Client: My target is a bacterial DNA-directed DNA polymerase, or possibly one domain of it: MIEKLCILDIETTGFEPENSEILELYILKVADNEIIDEFYSLFKPNQKIENSNIHGITDEKVENAPTFQEMDNEITNFVEDTILVGHNINYFDLKFLNYYLQKPLKNKTIDTVQLSRKKLNEKVKNHKLITIAEYFDVSKPTHSAKDDVITTFEIYKKLSSIE

My starting nanobody is: QVQLVETGGGLVQAGGSLRLSCAASGNTRNIVFMGWYRQAPGKQRELVAAILLTGKIDYADSVQGRFTISRDNAKNAVYLQMNSLTPEDTAVYFCNAVSEDPVIVGVFYDYWGQGTQVTVSS

Predicted complex (target, then binder):
Amino acid sequence: MIEKLCILDIETTGFEPENSEILELYILKVADNEIIDEFYSLFKPNQKIENSNIHGITDEKVENAPTFQEMDNEITNFVEDTILVGHNINYFDLKFLNYYLQKPLKNKTIDTVQLSRKKLNEKVKNHKLITIAEYFDVSKPTHSAKDDVITTFEIYKKLSSIE
Amino acid sequence: QVQLVETGGGLVQAGGSLRLSCAASGNTRNIVFMGWYRQAPGKQRELVAAILLTGKIDYADSVQGRFTISRDNAKNAVYLQMNSLTPEDTAVYFCNAVSEDPVIVGVFYDYWGQGTQVTVSS
Repeated sequence: MIEKLCILDIETTGFEPENSEILELYILKVADNEIIDEFYSLFKPNQKIENSNIHGITDEKVENAPTFQEMDNEITNFVEDTILVGHNINYFDLKFLNYYLQKPLKNKTIDTVQLSRKKLNEKVKNHKLITIAEYFDVSKPTHSAKDDVITTFEIYKKLSSIE
Repeated sequence: QVQLVETGGGLVQAGGSLRLSCAASGNTRNIVFMGWYRQAPGKQRELVAAILLTGKIDYADSVQGRFTISRDNAKNAVYLQMNSLTPEDTAVYFCNAVSEDPVIVGVFYDYWGQGTQVTVSS
């Protein structure tokens, strides 16, 4: 069977799910290196947004957005039977998603930080998304979930082509 | 799966040294990295050092030249020698092992130890 990937990224109010919430989720679904679907949502948090200078998401922007809980089933169904791909996904994005989803995701993951560490060890100064994007001369991340997913997909393809 | 046991933490004066040890047991066949992360109160868990099965090493900038990671392949163990310690190095240190899926390239699994406290007094 052709394996489907879901490349994803979130924006949040902070770094730890215990005191922070998800504000934005973008997912690009890919089969056989072709984009076949996408998911996008903003989410209304229960806390005031104090880091909008990083990602551009203000309280006004999410005033009428659904809560994360309201989108639980749609998110879970969208990623069903896929491999999740993301930059630092195991330590950040999945940590948040599994904290807030009613049922934790059991999907296999491809963490592009770990893939970069394997493929580009000693060739880059660090394995931040922007550093790898610059190394491959691909689109740079902007702290927009969509832009960062596009960058992640581009670096995933470059990293996967290295022996 | 993989069990990780850390030892060697404790209290030390600024300028001092500590050596952390971590032993891996269980299904260790596909481990591609082992290493150390740390987490200070109110901060994110951050990489300190990782060592690949090939022997290549990745250090965080903040510890380069002061910390040395090494591996004993026969014991499936990694060690972190920490020299010239400062209060900013105070954190819980976690051993990490990363395995690769034997079939799907790029799929990795993380395993974590329970953590060991390192406290550096001024």

Where do they meet?

Consultant: All structures and outcomes here are computed, and none has been confirmed by experiment. Numbering runs sequentially along each chain, without an antibody scheme.

The nanobody's CDR3 lies across target residues K108, I110, Q114, L115 and K118. CDR1 and CDR2 gather around the target's R117, K118 and N121, while the framework reaches its F15 and Y91. The site thus mixes positive charges with hydrophobic surface. We'll compare each candidate with the parent sequence, meaning the best design so far.

Client: Start with D101R, G106V and F108Y together in CDR3. D101 forms a salt bridge with target K108, G106 grazes target T109, I110, D111 and L115, and F108 rests against target Q114, L115 and K118. What is expected?

Consultant: Binding is likely impaired relative to the parent sequence, and no reliable pose is predicted. Putting arginine opposite a lysine could turn attraction into repulsion, but the three swaps can't be judged separately.

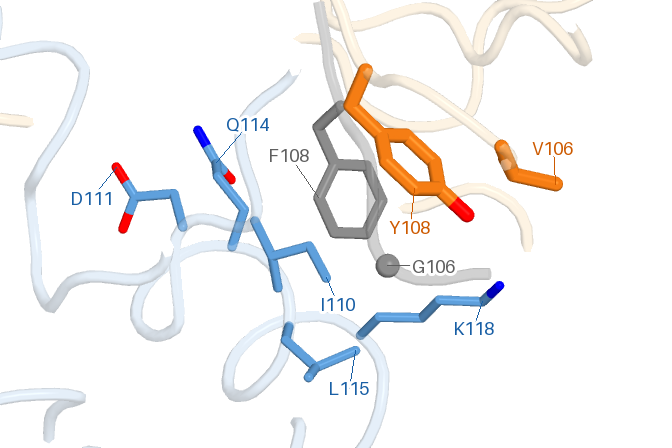
F108Y and G106V are overlaid on the parent's pose near target I110, D111, Q114, L115 and K118, with old side chains gray, new ones orange and target residues blue. Throughout, dashed lines are the polar contacts of just the one model drawn; only those that persist from model to model count as bonds in the text.

Client: I57 in CDR2 only brushes target N121 and E122. Does I57F improve, impair or maintain binding?

Consultant: It likely maintains predicted binding, and isn't carried forward. The phenylalanine finds no lasting partner. Binder Y37, K56 and D110 lose contacts with target Y91, N121 and N90 respectively, apparently at little cost.

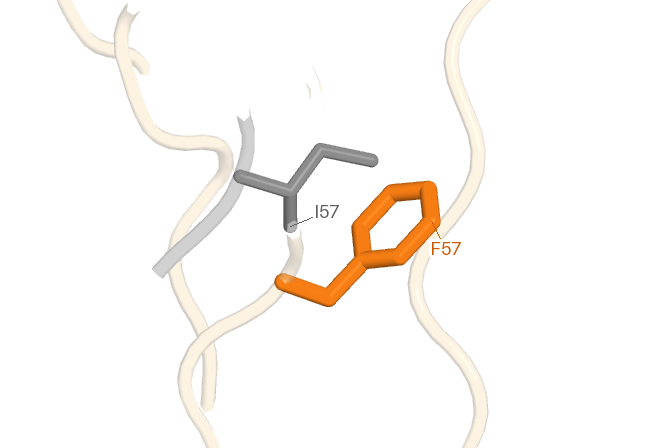
I57F is shown with no target residue close enough to draw.

Client: F33 in CDR1 lies against target R117 and K118. Would F33E bind better or worse?

Consultant: Worse; binding is predicted to drop, and the nanobody's placement becomes uncertain. An acid beside basic residues looks attractive, but arginine and lysine also have long hydrocarbon stems, and those may be what this position meets.

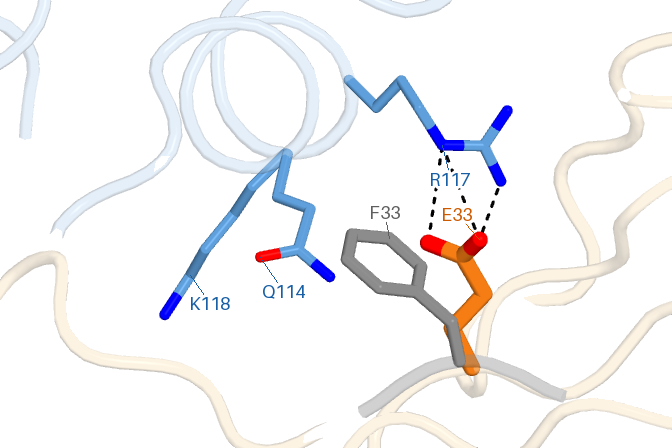
F33E is shown with target Q114, R117 and K118.

Client: K56 in CDR2 leans on target N121. What is the outlook for K56M?

Consultant: Predicted binding is impaired relative to the parent sequence, with no dependable pose. Methionine keeps much of lysine's length but lacks its charged tip, so a polar end may matter here.

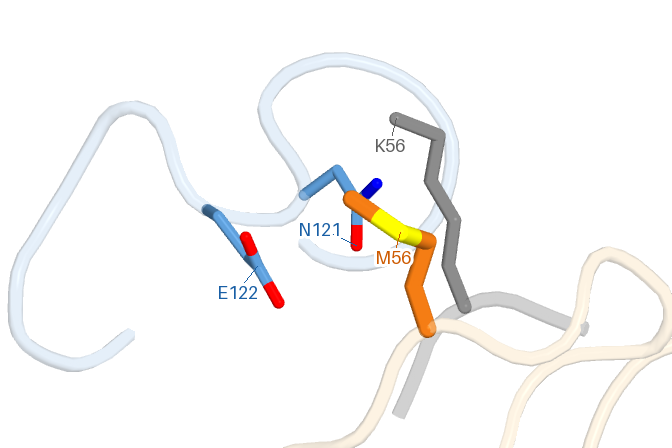
K56M is shown with target N121 and E122.

Client: And K56Y, replacing that same lysine against target N121?

Consultant: It likely improves binding, by the predictions, and joins the parent sequence. The tyrosine lies against target N121 and E122, and hydrogen-bonds to the N121 backbone and to H127. Binder F33 also gains contact with target Q114. A rigid ring ending in a hydroxyl seems to suit this loop, supplying both packing surface and hydrogen bonding.

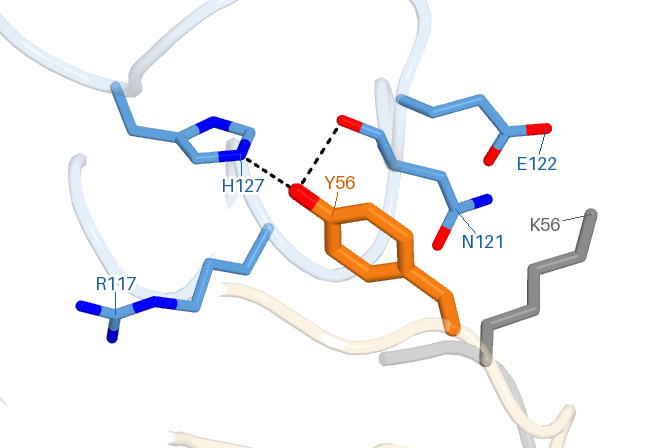
K56Y is shown with target R117, N121, E122 and H127.

Client: With Y56 now engaging target N121, E122 and H127, should I order Y56W?

Consultant: I'd keep tyrosine, since binding is expected to drop. Tryptophan still covers target N121 and E122 and hydrogen-bonds to N121, but the bonds to that residue's backbone and to H127 are gone. An aromatic ring alone seems insufficient; the placement of its polar group probably counts.

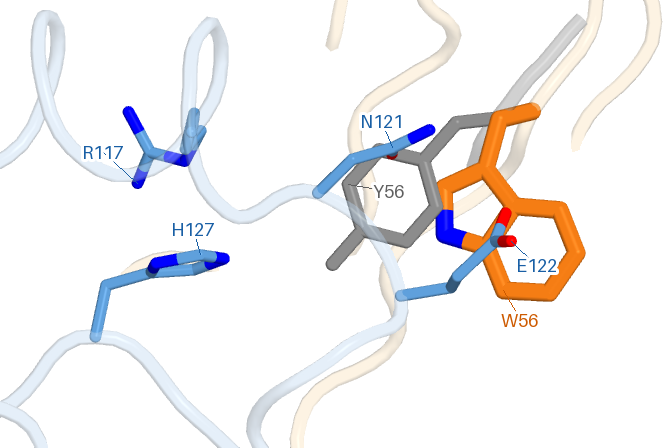
Y56W is shown with target R117, N121, E122 and H127.

Client: F33 currently touches target Q114, R117 and K118. How does F33W compare?

Consultant: Predicted binding is comparable to the parent sequence, so F33 stays. Tryptophan keeps target Q114 and R117 but loses K118, and binder V98 comes away from Q114. The extra bulk appears to buy nothing.

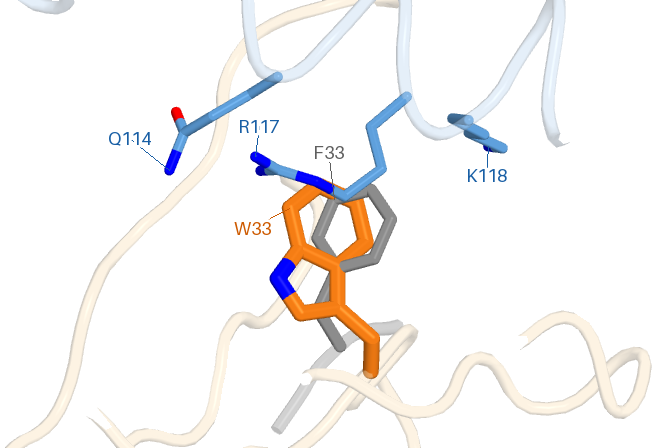
F33W is shown with target Q114, R117 and K118.

Client: V98 in CDR3 sits against target Q114. What is your estimate for V98Y?

Consultant: It is predicted to impair binding severely. No trustworthy pose emerges, so I can only infer that a space suited to valine can't accommodate a large ring.

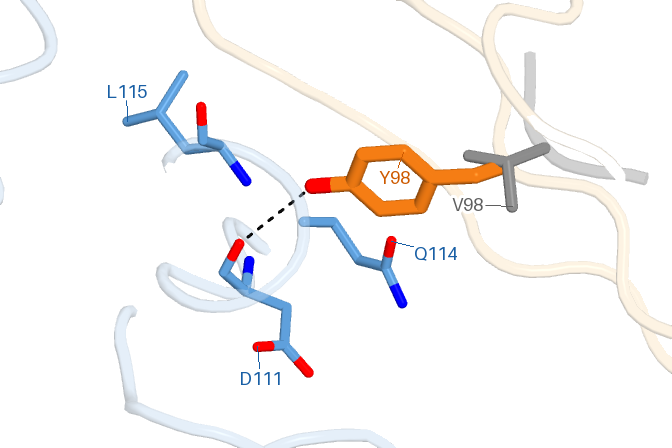
V98Y is shown with target D111, Q114 and L115.

Client: Back to F33, on target Q114, R117 and K118. Is F33M better or worse?

Consultant: Better; modelled binding improves, and the parent sequence now carries F33M with K56Y. Methionine touches only target R117, so the contacts don't explain the gain. A flexible, nonpolar chain may settle more easily than either ring while avoiding glutamate's charge.

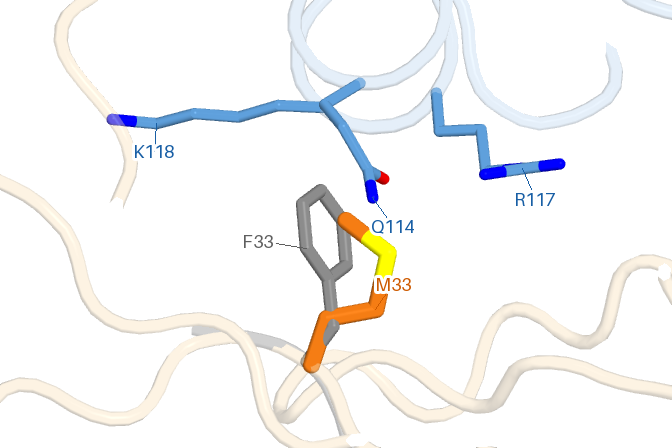
F33M is shown with target Q114, R117 and K118.

Client: What is expected of Y56E, replacing the tyrosine bonded to target N121 and H127?

Consultant: Binding is likely much impaired relative to the parent sequence, with no convincing pose predicted. Glutamate gives up the ring and brings negative charge near target E122, and either could hurt.

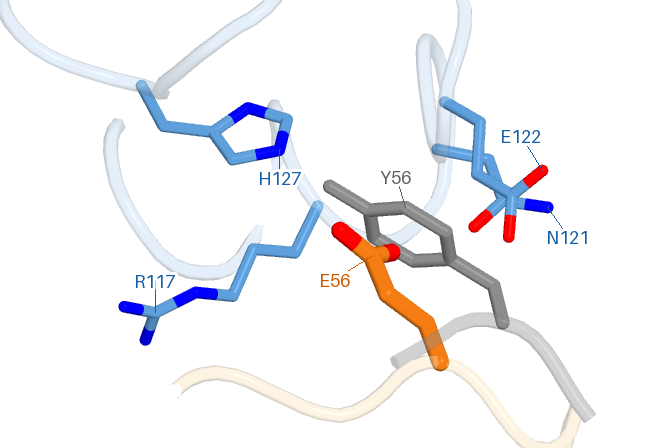
Y56E is shown with target R117, N121, E122 and H127.

Client: E100 in CDR3 makes a salt bridge with target K118 and lies along it. What does E100R do?

Consultant: It is expected to impair binding greatly, and the complex can't be modelled with confidence. The likely cause is that an attractive charge pair becomes a repulsive one.

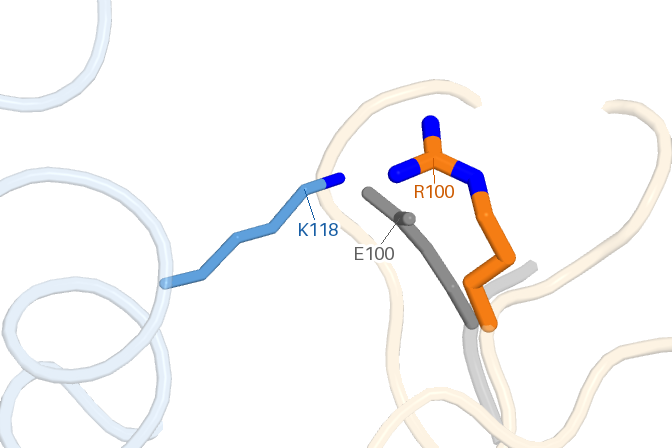
E100R is overlaid on the parent's pose beside target K118.

Client: G106 in CDR3 just skims target T109, I110 and L115. Is the G106M candidate worth ordering?

Consultant: Predicted binding improves, so this swap enters the parent sequence. Methionine nestles against target I110, L115, Y156 and S160, probably covering a largely hydrophobic patch that glycine leaves bare. Binder F108 gains a hydrogen bond to target T109, backbone to backbone, and binder R45 meets target Y91, though it also nears the like-charged K95. In exchange, binder I104, V107 and F108 lose their packing against target I83, I110 and K118 respectively.

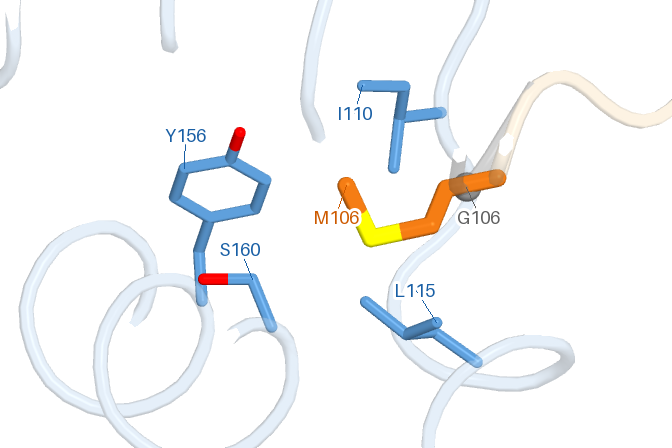
G106M is shown with target I110, L115, Y156 and S160.

Client: L53 in CDR2 has no consistent contact with the target. How does L53S fare?

Consultant: Computed binding is heavily impaired relative to the parent sequence. Serine has no stable partner either, so direct contacts offer no explanation. Leucine might help hold CDR2 in shape, but that is conjecture.

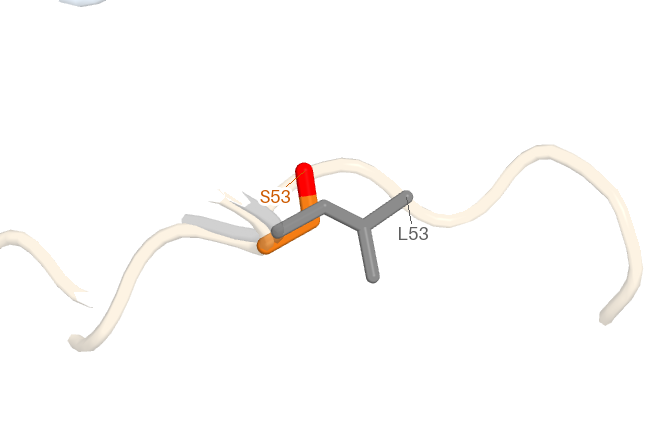
L53S is shown with no target residue close enough to draw.

Client: What about Y56P, in place of the ring that meets target N121, E122 and H127?

Consultant: It is predicted to impair binding sharply. Proline still touches target N121 and E122, but tyrosine's hydrogen bonds vanish, and binder L52 leaves target R117. A new backbone hydrogen bond from binder I57 to target E122, and renewed contact between binder F108 and target K118, apparently can't compensate.

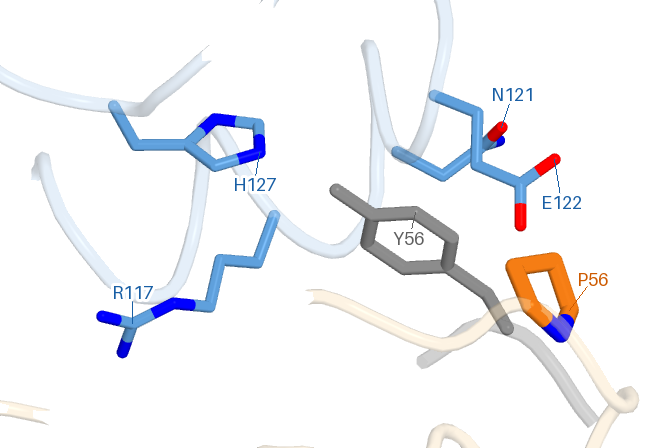
Y56P is shown with target R117, N121, E122 and H127.

Client: Take E100 again, paired with target K118. Would E100H bind better or worse?

Consultant: Far worse; expected binding drops, with no settled pose. Histidine is mostly neutral, so alongside E100R this suggests that losing the salt bridge is costly even without reversing the charge.

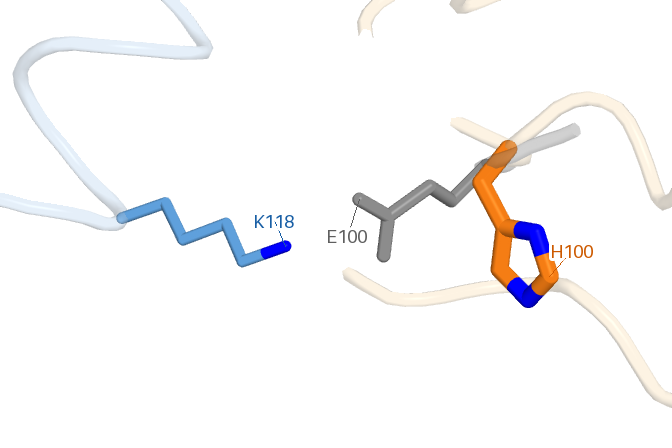
E100H is overlaid on the parent's pose beside target K118.

Client: Y56 hydrogen-bonds to the target's N121 backbone and H127. What is the forecast for Y56T?

Consultant: Predicted binding is greatly impaired relative to the parent sequence. Threonine touches and hydrogen-bonds to target N121 and E122, yet misses H127 and the N121 backbone. Its hydroxyl probably sits on too short a side chain to stand in for tyrosine's.

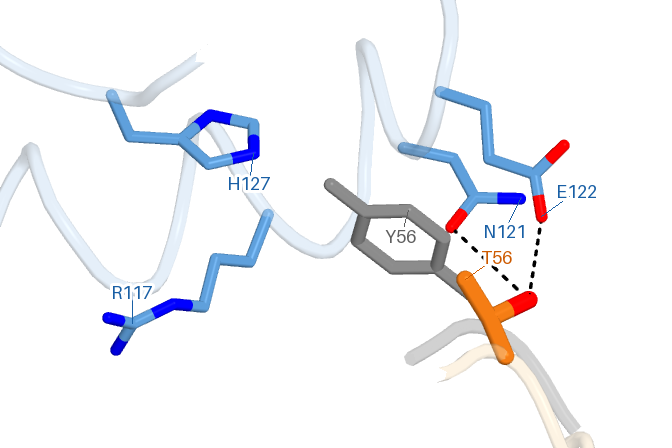
Y56T is shown with target R117, N121, E122 and H127.

Client: Consider L52F, Y56M and D58N together in CDR2. L52 rests on target R117, Y56 engages target N121, E122 and H127, and D58 forms a salt bridge with target R117. Your estimate?

Consultant: The combination is expected to impair binding severely, and yields no reliable pose. It removes both the tyrosine and an acidic partner for target R117 while adding bulk nearby. Each could contribute, but their shares are unknown.

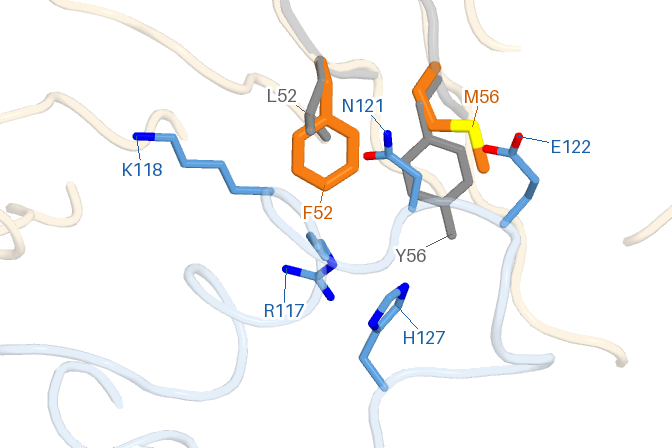
Y56M and L52F are overlaid on the parent's pose near target R117, K118, N121, E122 and H127.

Client: Now V103E, I104N and V105T together in CDR3. I104 lies against target K108, while neither valine keeps a hold on the target. Better or worse?

Consultant: Better; predicted binding improves, and all three swaps are kept. T105 hydrogen-bonds to target K118, with both backbone and side chain involved. N104 only grazes target E3 and I83, E103 has no regular partner, and binder Y109 loses a hydrogen bond to target K108. The bonding to K118 is a plausible reason for the gain, though no candidate isolates it.

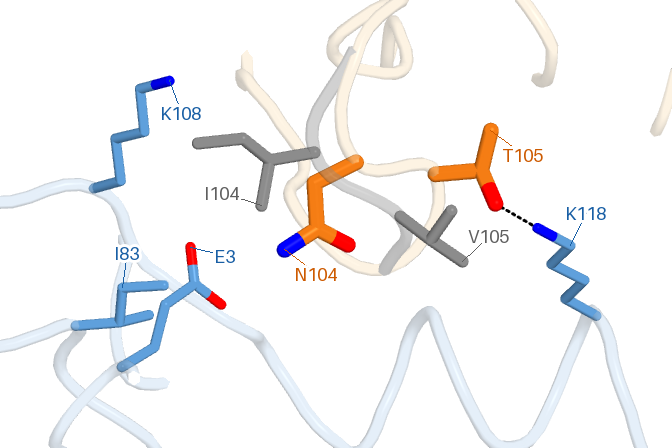
I104N and V105T are shown with target E3, I83, K108 and K118.

Client: Which design comes out best overall?

Consultant: The one carrying F33M, K56Y, V103E, I104N, V105T and G106M. It is predicted to bind far better than the starting nanobody, with a confidently modelled interface. Its sequence is: QVQLVETGGGLVQAGGSLRLSCAASGNTRNIVMMGWYRQAPGKQRELVAAILLTGYIDYADSVQGRFTISRDNAKNAVYLQMNSLTPEDTAVYFCNAVSEDPENTMVFYDYWGQGTQVTVSS

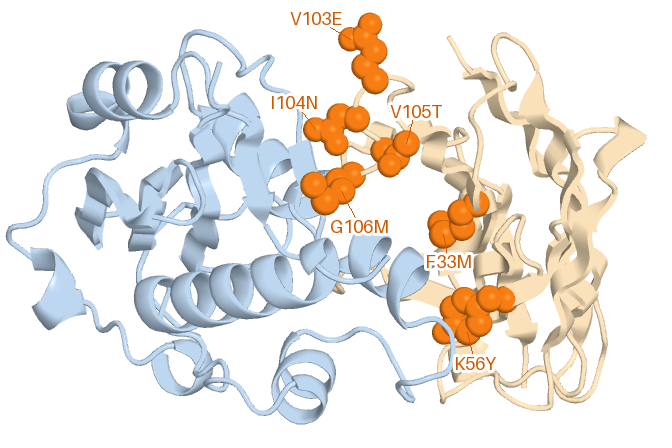
The whole final complex is shown with the target pale blue, the binder pale orange and side chains that differ from the start as orange spheres.

Client: So what does this target want from a binder?

Consultant: The predictions favor acids facing its basic residues: binder D58 with target R117, E100 with target K118, and D101 with target K108. The case is strongest for E100, because the other two change only in combined swaps.

They favor tyrosine at binder position 56, where it can lie along target N121 and E122 and bond to the N121 backbone and H127. They also favor methionine at 106, against the target's I110, L115 and Y156, with binder F108 on target Q114 and L115 and a compact V98 beside Q114. Position 33 does best with methionine, though it isn't among the final design's steady contacts, and polar residues at 103 to 105 are favored as a group. Around these, binder Y37, Q39, Q44, D110 and W112 meet target R117, E16, F15, N90 and Y91 respectively, contacts that no swap tests directly.

The predictions argue against replacing Y56 or E100, putting an acid at 33, or putting a large ring at 98. They also favor keeping L53, even though it makes no steady contact with the target.